Client: A helix tryptophan stands out in the site on my target, a GCN5-related N-acetyltransferase from Catenulispora.

The target is: MGKVSYRYAHIEDLDAPTIYALLRLRQEVFIVEWGSSHLDIDGRDTEPSSVHLWAERDGDVLAAVRVVQESDDTLRIERLATRFGARGRGIAGRLLDYAVKMAGERRLLIDVPTALEPWAERFGFARAGDPFIAEGVQQVTMTH

My starting nanobody is: EVQLVESGGGLVQAGGSLRLSCVASGIISSLDEAAWYRQPPGNERDWVATIIDDGTFYADSVKGRFTVSRDNAKNTLYLQMNSLEPEDTATYYCWDLRHSIWGQGTLVTVSS

Consultant: Every structure and outcome here is computed, and none is an experimental finding. Numbering runs sequentially along each chain, with no antibody scheme. The parent is the best design so far.

Client: Does binding rise after G55K with S100V?

Consultant: No, it is predicted to fall sharply. The binder's Gly55 only grazes target Arg122, and its Ser100 grazes target Glu135 and Val137. The variant cannot be placed reliably, so contacts don't explain the loss.

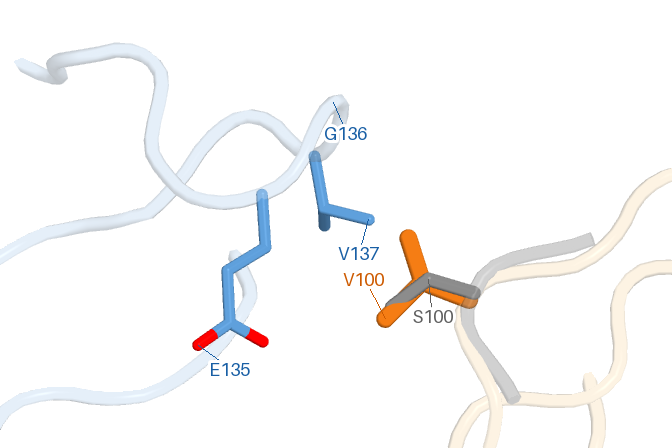
S100V overlaid on the parent's pose near target Glu135 and Val137, with the old side chain gray, the new orange and target residues blue. Here and below, any dashes link polar atoms that lie close in one sampled model; some don't hold up in repeat predictions, and the text doesn't count them.

Client: What's R98Y likely to do to binding?

Consultant: Likely enhance it greatly, and this becomes the parent. In CDR3, Arg98 forms a salt bridge with target Glu33 but lies near the positive Arg87. Tyrosine rests against target Val29 and Arg87, and binder Tyr37 gains hydrogen bonds to target Thr114 and Ala115. A neutral ring plausibly suits a spot flanked by both charges.

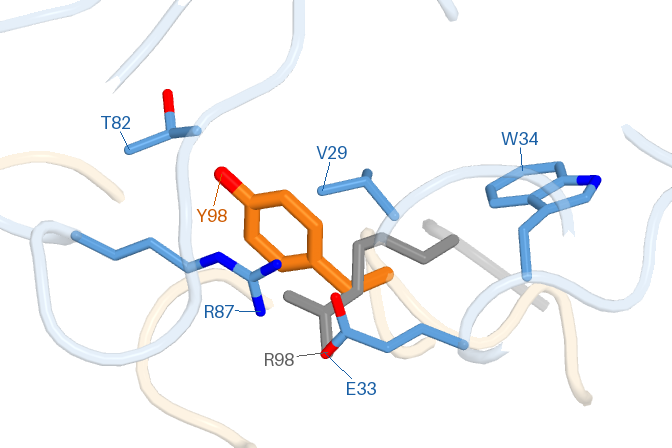
R98Y among target Val29, Glu33, Trp34 and Arg87.

Client: Does L97Y sacrifice binding strength?

Consultant: Yes, much of the predicted strength goes. Binder Leu97 sits against target Leu116, while the tyrosine variant has no dependable pose. Perhaps this hydrophobic spot lacks room for a ring.

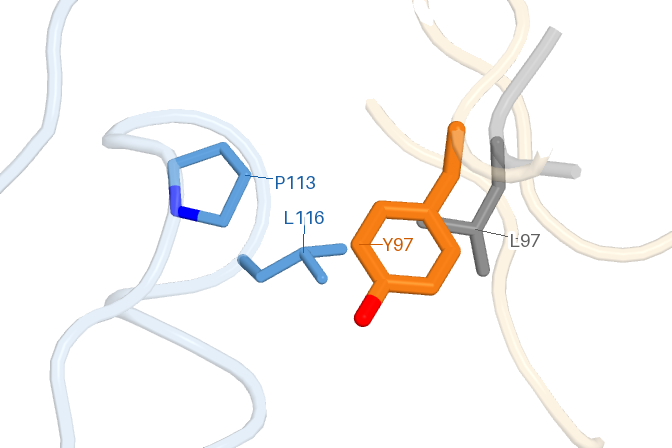
L97Y beside target Pro113 and Leu116.

Client: If we make D53G and D54M, do we lose affinity?

Consultant: Yes, predicted affinity falls. In CDR2, Asp53 hydrogen-bonds to the target's Gly90 backbone and Trp119, while Asp54 brushes target Gly88. Neither replacement keeps a steady contact. The lost bonds may matter, but this round can't separate the mutations.

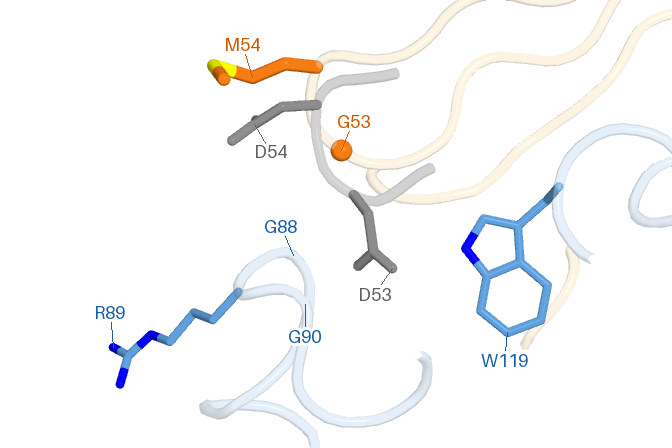
D53G and D54M near target Gly88, Gly90 and Trp119.

Client: If the binder carried S30I, would binding get stronger?

Consultant: No, it would be expected to weaken. Ser30 in CDR1 lies against target Phe84. Isoleucine, though more hydrophobic, fails to hold that contact, and binder Trp95 loses touch with target Ala115.

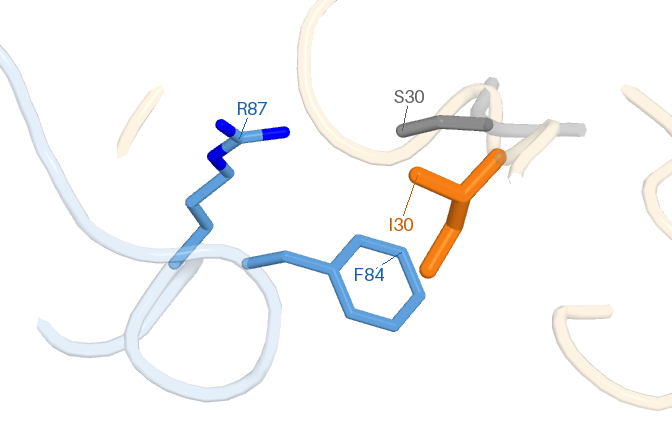
S30I near target Phe84 and Arg87.

Client: Tell me whether binding rises after A35L with F57G.

Consultant: No, modelled binding falls steeply, with no reliable pose. Binder Phe57 covers target Pro118, Trp119 and Arg122, which glycine cannot do. Binder Ala35 just reaches target Ala115, where leucine might crowd. Either mutation could be responsible.

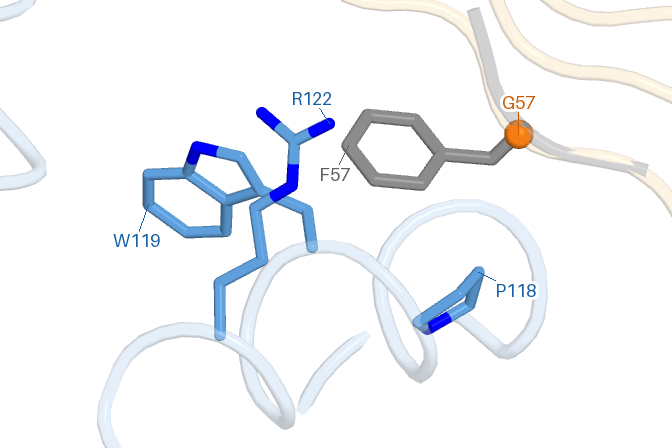
F57G overlaid on the parent's pose, by target Pro118, Trp119 and Arg122.

Client: What's Y98D likely to do?

Consultant: Likely diminish binding severely. The binder gives up the ring that meets target Val29 and Arg87, and its placement becomes uncertain. Aspartate offers little packing surface and may be repelled by target Glu33.

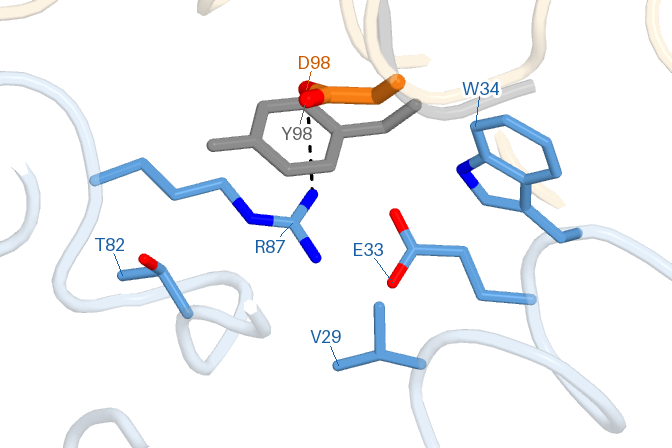
Y98D among target Val29, Glu33 and Arg87.

Client: Does F57L sacrifice strength?

Consultant: Yes, the computed loss is large. Leucine still touches target Pro118 and Trp119 but misses Arg122, and binder Thr50 stops packing against target Ala115. This helix face seems to need the breadth of the phenyl ring.

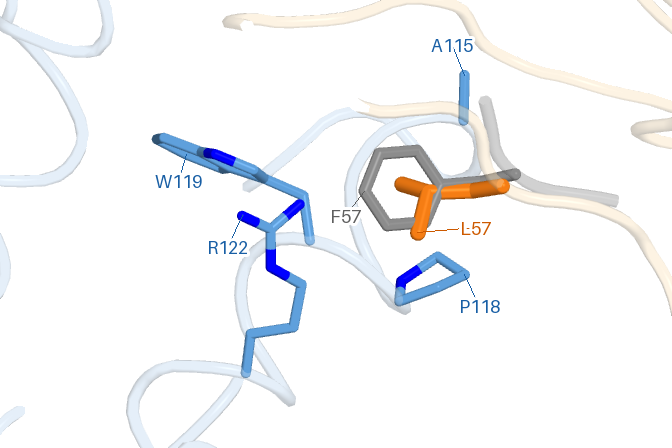
F57L against target Pro118, Trp119 and Arg122.

Client: If we make L97F and Y98V, do we lose affinity?

Consultant: Yes, predicted affinity drops heavily. The parent's residues meet target Leu116, Val29 and Arg87, but the variant has no trustworthy pose. Extra bulk at binder position 97, shorter reach at 98, or both may be the cause.

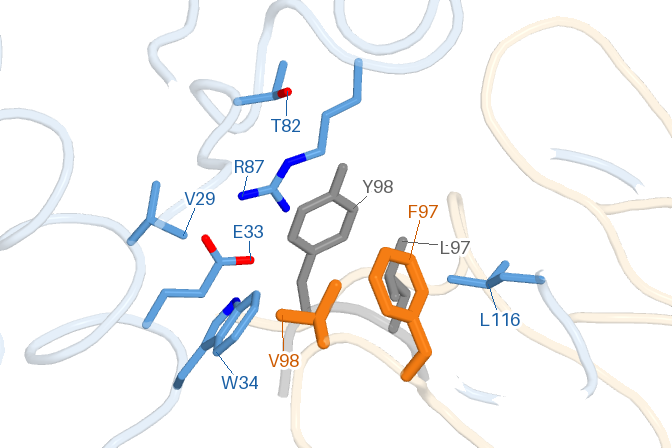
L97F and Y98V near target Val29, Arg87 and Leu116.

Client: With D32Y and S100N, would binding get stronger?

Consultant: Yes, it is predicted to, and both mutations enter the parent. In CDR1, Asp32 has no stable contact, whereas Tyr32 leans on target Arg87. Binder Asn100 keeps serine's contact with target Trp34, and its longer side chain adds a hydrogen bond to the Glu135 backbone. The pair gains even though binder Tyr37 loses its hydrogen bonds, but neither mutation can be credited alone.

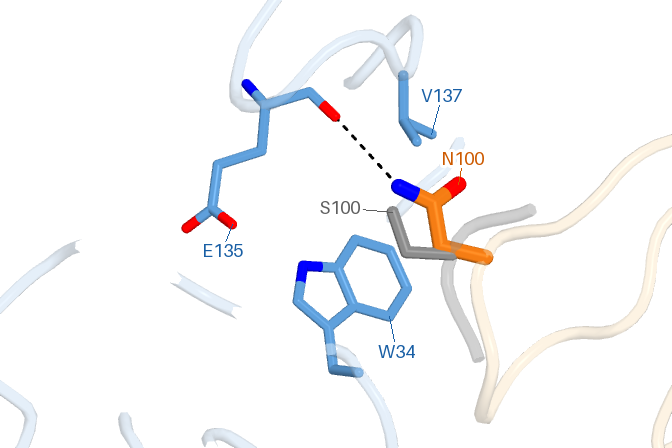
S100N beside target Trp34, Glu135 and Val137.

Client: Does binding rise after Y32D with H99R?

Consultant: No, it stays flat in the model, so the parent stands. Binder Asp32 now forms a salt bridge with target Arg87. Binder His99 rests on target Glu33, while arginine only skims Glu33 and Trp34. The effects may be small or may cancel.

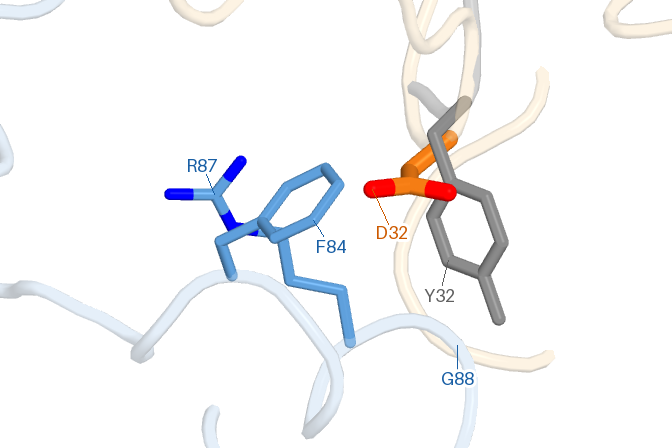
Y32D near target Phe84, Arg87 and Gly88.

Client: What's I52V likely to do?

Consultant: Likely nothing, and the parent keeps isoleucine. Both branched side chains reach from CDR2 to target Leu116 and Trp119, so the extra carbon appears dispensable.

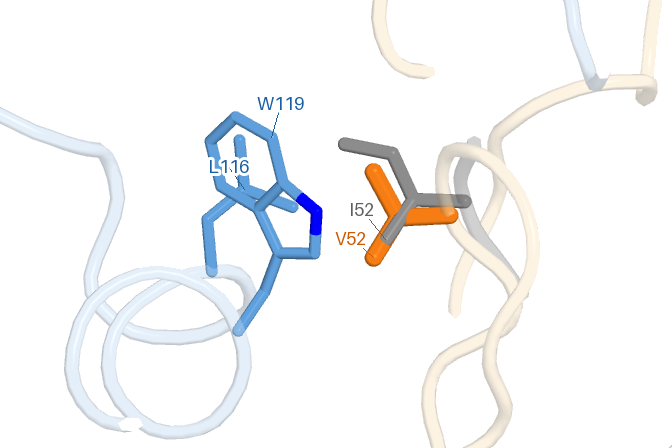
I52V against target Leu116 and Trp119.

Client: Does H99S sacrifice strength?

Consultant: No, predicted strength is preserved, though the mutation isn't adopted. Serine trades histidine's packing against target Glu33 for glancing contact with Glu33 and Trp34, suggesting that the ring contributes little.

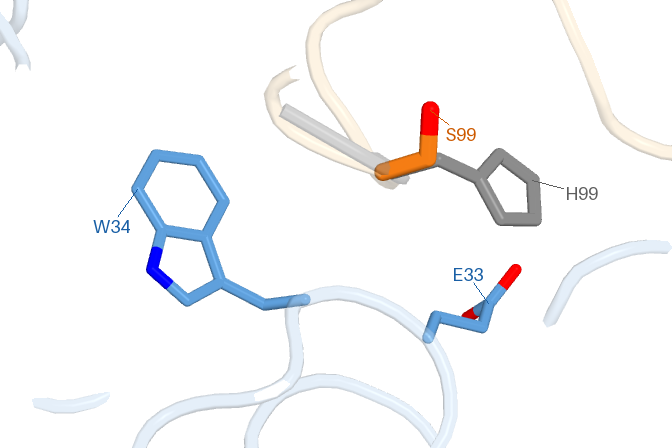
H99S beside target Glu33 and Trp34.

Client: If we make Y32W and L97T, do we lose affinity?

Consultant: Yes, computed affinity falls a long way. Binder Trp32 still meets target Arg87, but Thr97 scarcely reaches target Ala115 and Leu116, and binder Asp53's contacts shift. Losing leucine's hydrophobic fit is a plausible cause, though this round doesn't isolate it.

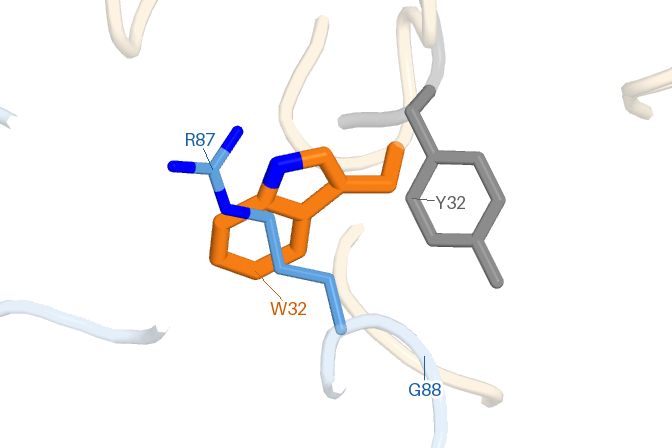
Y32W beside target Arg87 and Gly88.

Client: If the binder carried S29A, would binding get stronger?

Consultant: No, it is expected to stay about the same, and the parent is unchanged. Ser29 in CDR1 touches target Phe84 and alanine doesn't, so that contact seems to count for little.

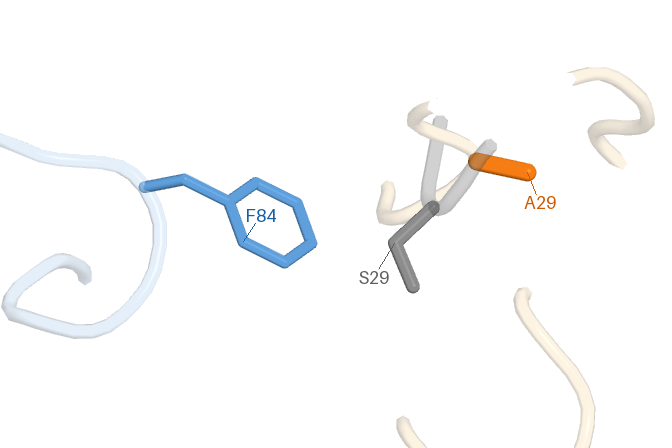
S29A near target Phe84.

Client: Determine whether binding rises after D53S.

Consultant: Yes, predicted binding rises greatly, making this the parent. Binder Asp53 hydrogen-bonds to the backbone of target Gly90 and Gly93, whereas serine simply sits against Gly88. In the framework, Tyr37 regains its bonds to target Thr114 and Ala115, and Trp47 reaches target Thr114. Binder Tyr32 and Tyr98 let go of target Arg87 and Val29, respectively. A smaller, uncharged residue may let the framework settle more closely.

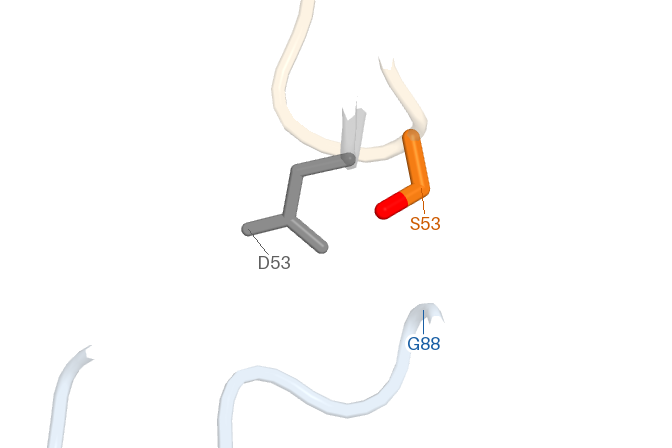
D53S by target Gly88, with the old binder overlaid on the new pose.

Client: What's D54M likely to do?

Consultant: Likely diminish binding greatly. In this parent, Asp54 packs against and hydrogen-bonds to target Trp119, and its backbone bonds to target Arg122. The variant has no convincing pose, perhaps because methionine can't replace the carboxylate as a hydrogen-bond acceptor.

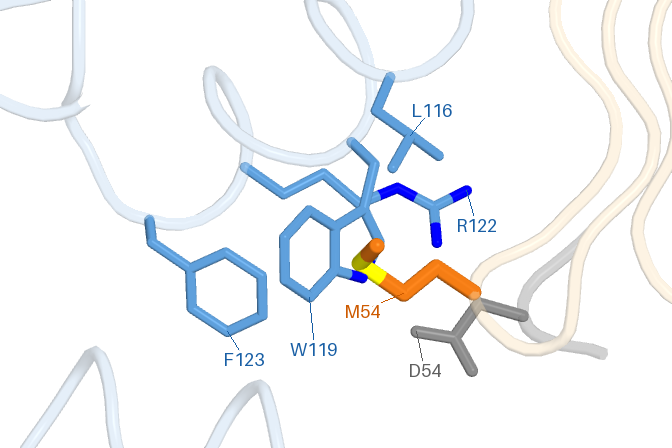
D54M overlaid on the parent's pose, near target Trp119 and Arg122.

Client: Which design comes out best?

Consultant: The one carrying D32Y, D53S, R98Y and S100N. It is predicted to bind far better than the start, with a confidently modelled interface.

Its sequence is: EVQLVESGGGLVQAGGSLRLSCVASGIISSLYEAAWYRQPPGNERDWVATIISDGTFYADSVKGRFTVSRDNAKNTLYLQMNSLEPEDTATYYCWDLYHNIWGQGTLVTVSS

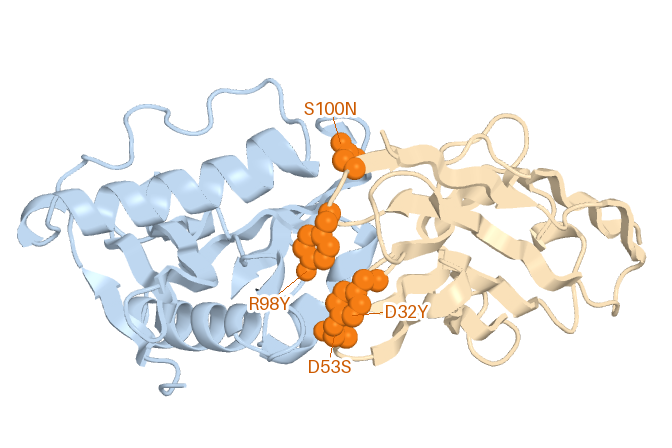
The final complex, with the target pale blue, the binder pale orange and side chains that differ from the start as orange spheres.

Client: What does this target want from a binder?

Consultant: The predictions favor hydrophobic cover over target Leu116, Pro118 and Trp119: phenylalanine at binder position 57, leucine at 97, and isoleucine or valine at 52. Beside that patch they favor a small, neutral serine at 53, with aspartate at 54 bonding to target Trp119. Binder Tyr37, Trp47, Thr50 and Trp95 surround target Ala115, though no round tests them.

In CDR3, they favor a neutral aromatic at 98 against target Arg87, and possibly asparagine at 100 to reach the Glu135 backbone. Binder positions 29 and 99 look tolerant. The predictions argue against a charge at 98, a ring at 97, a smaller side chain at 57, methionine at 54 and isoleucine at 30.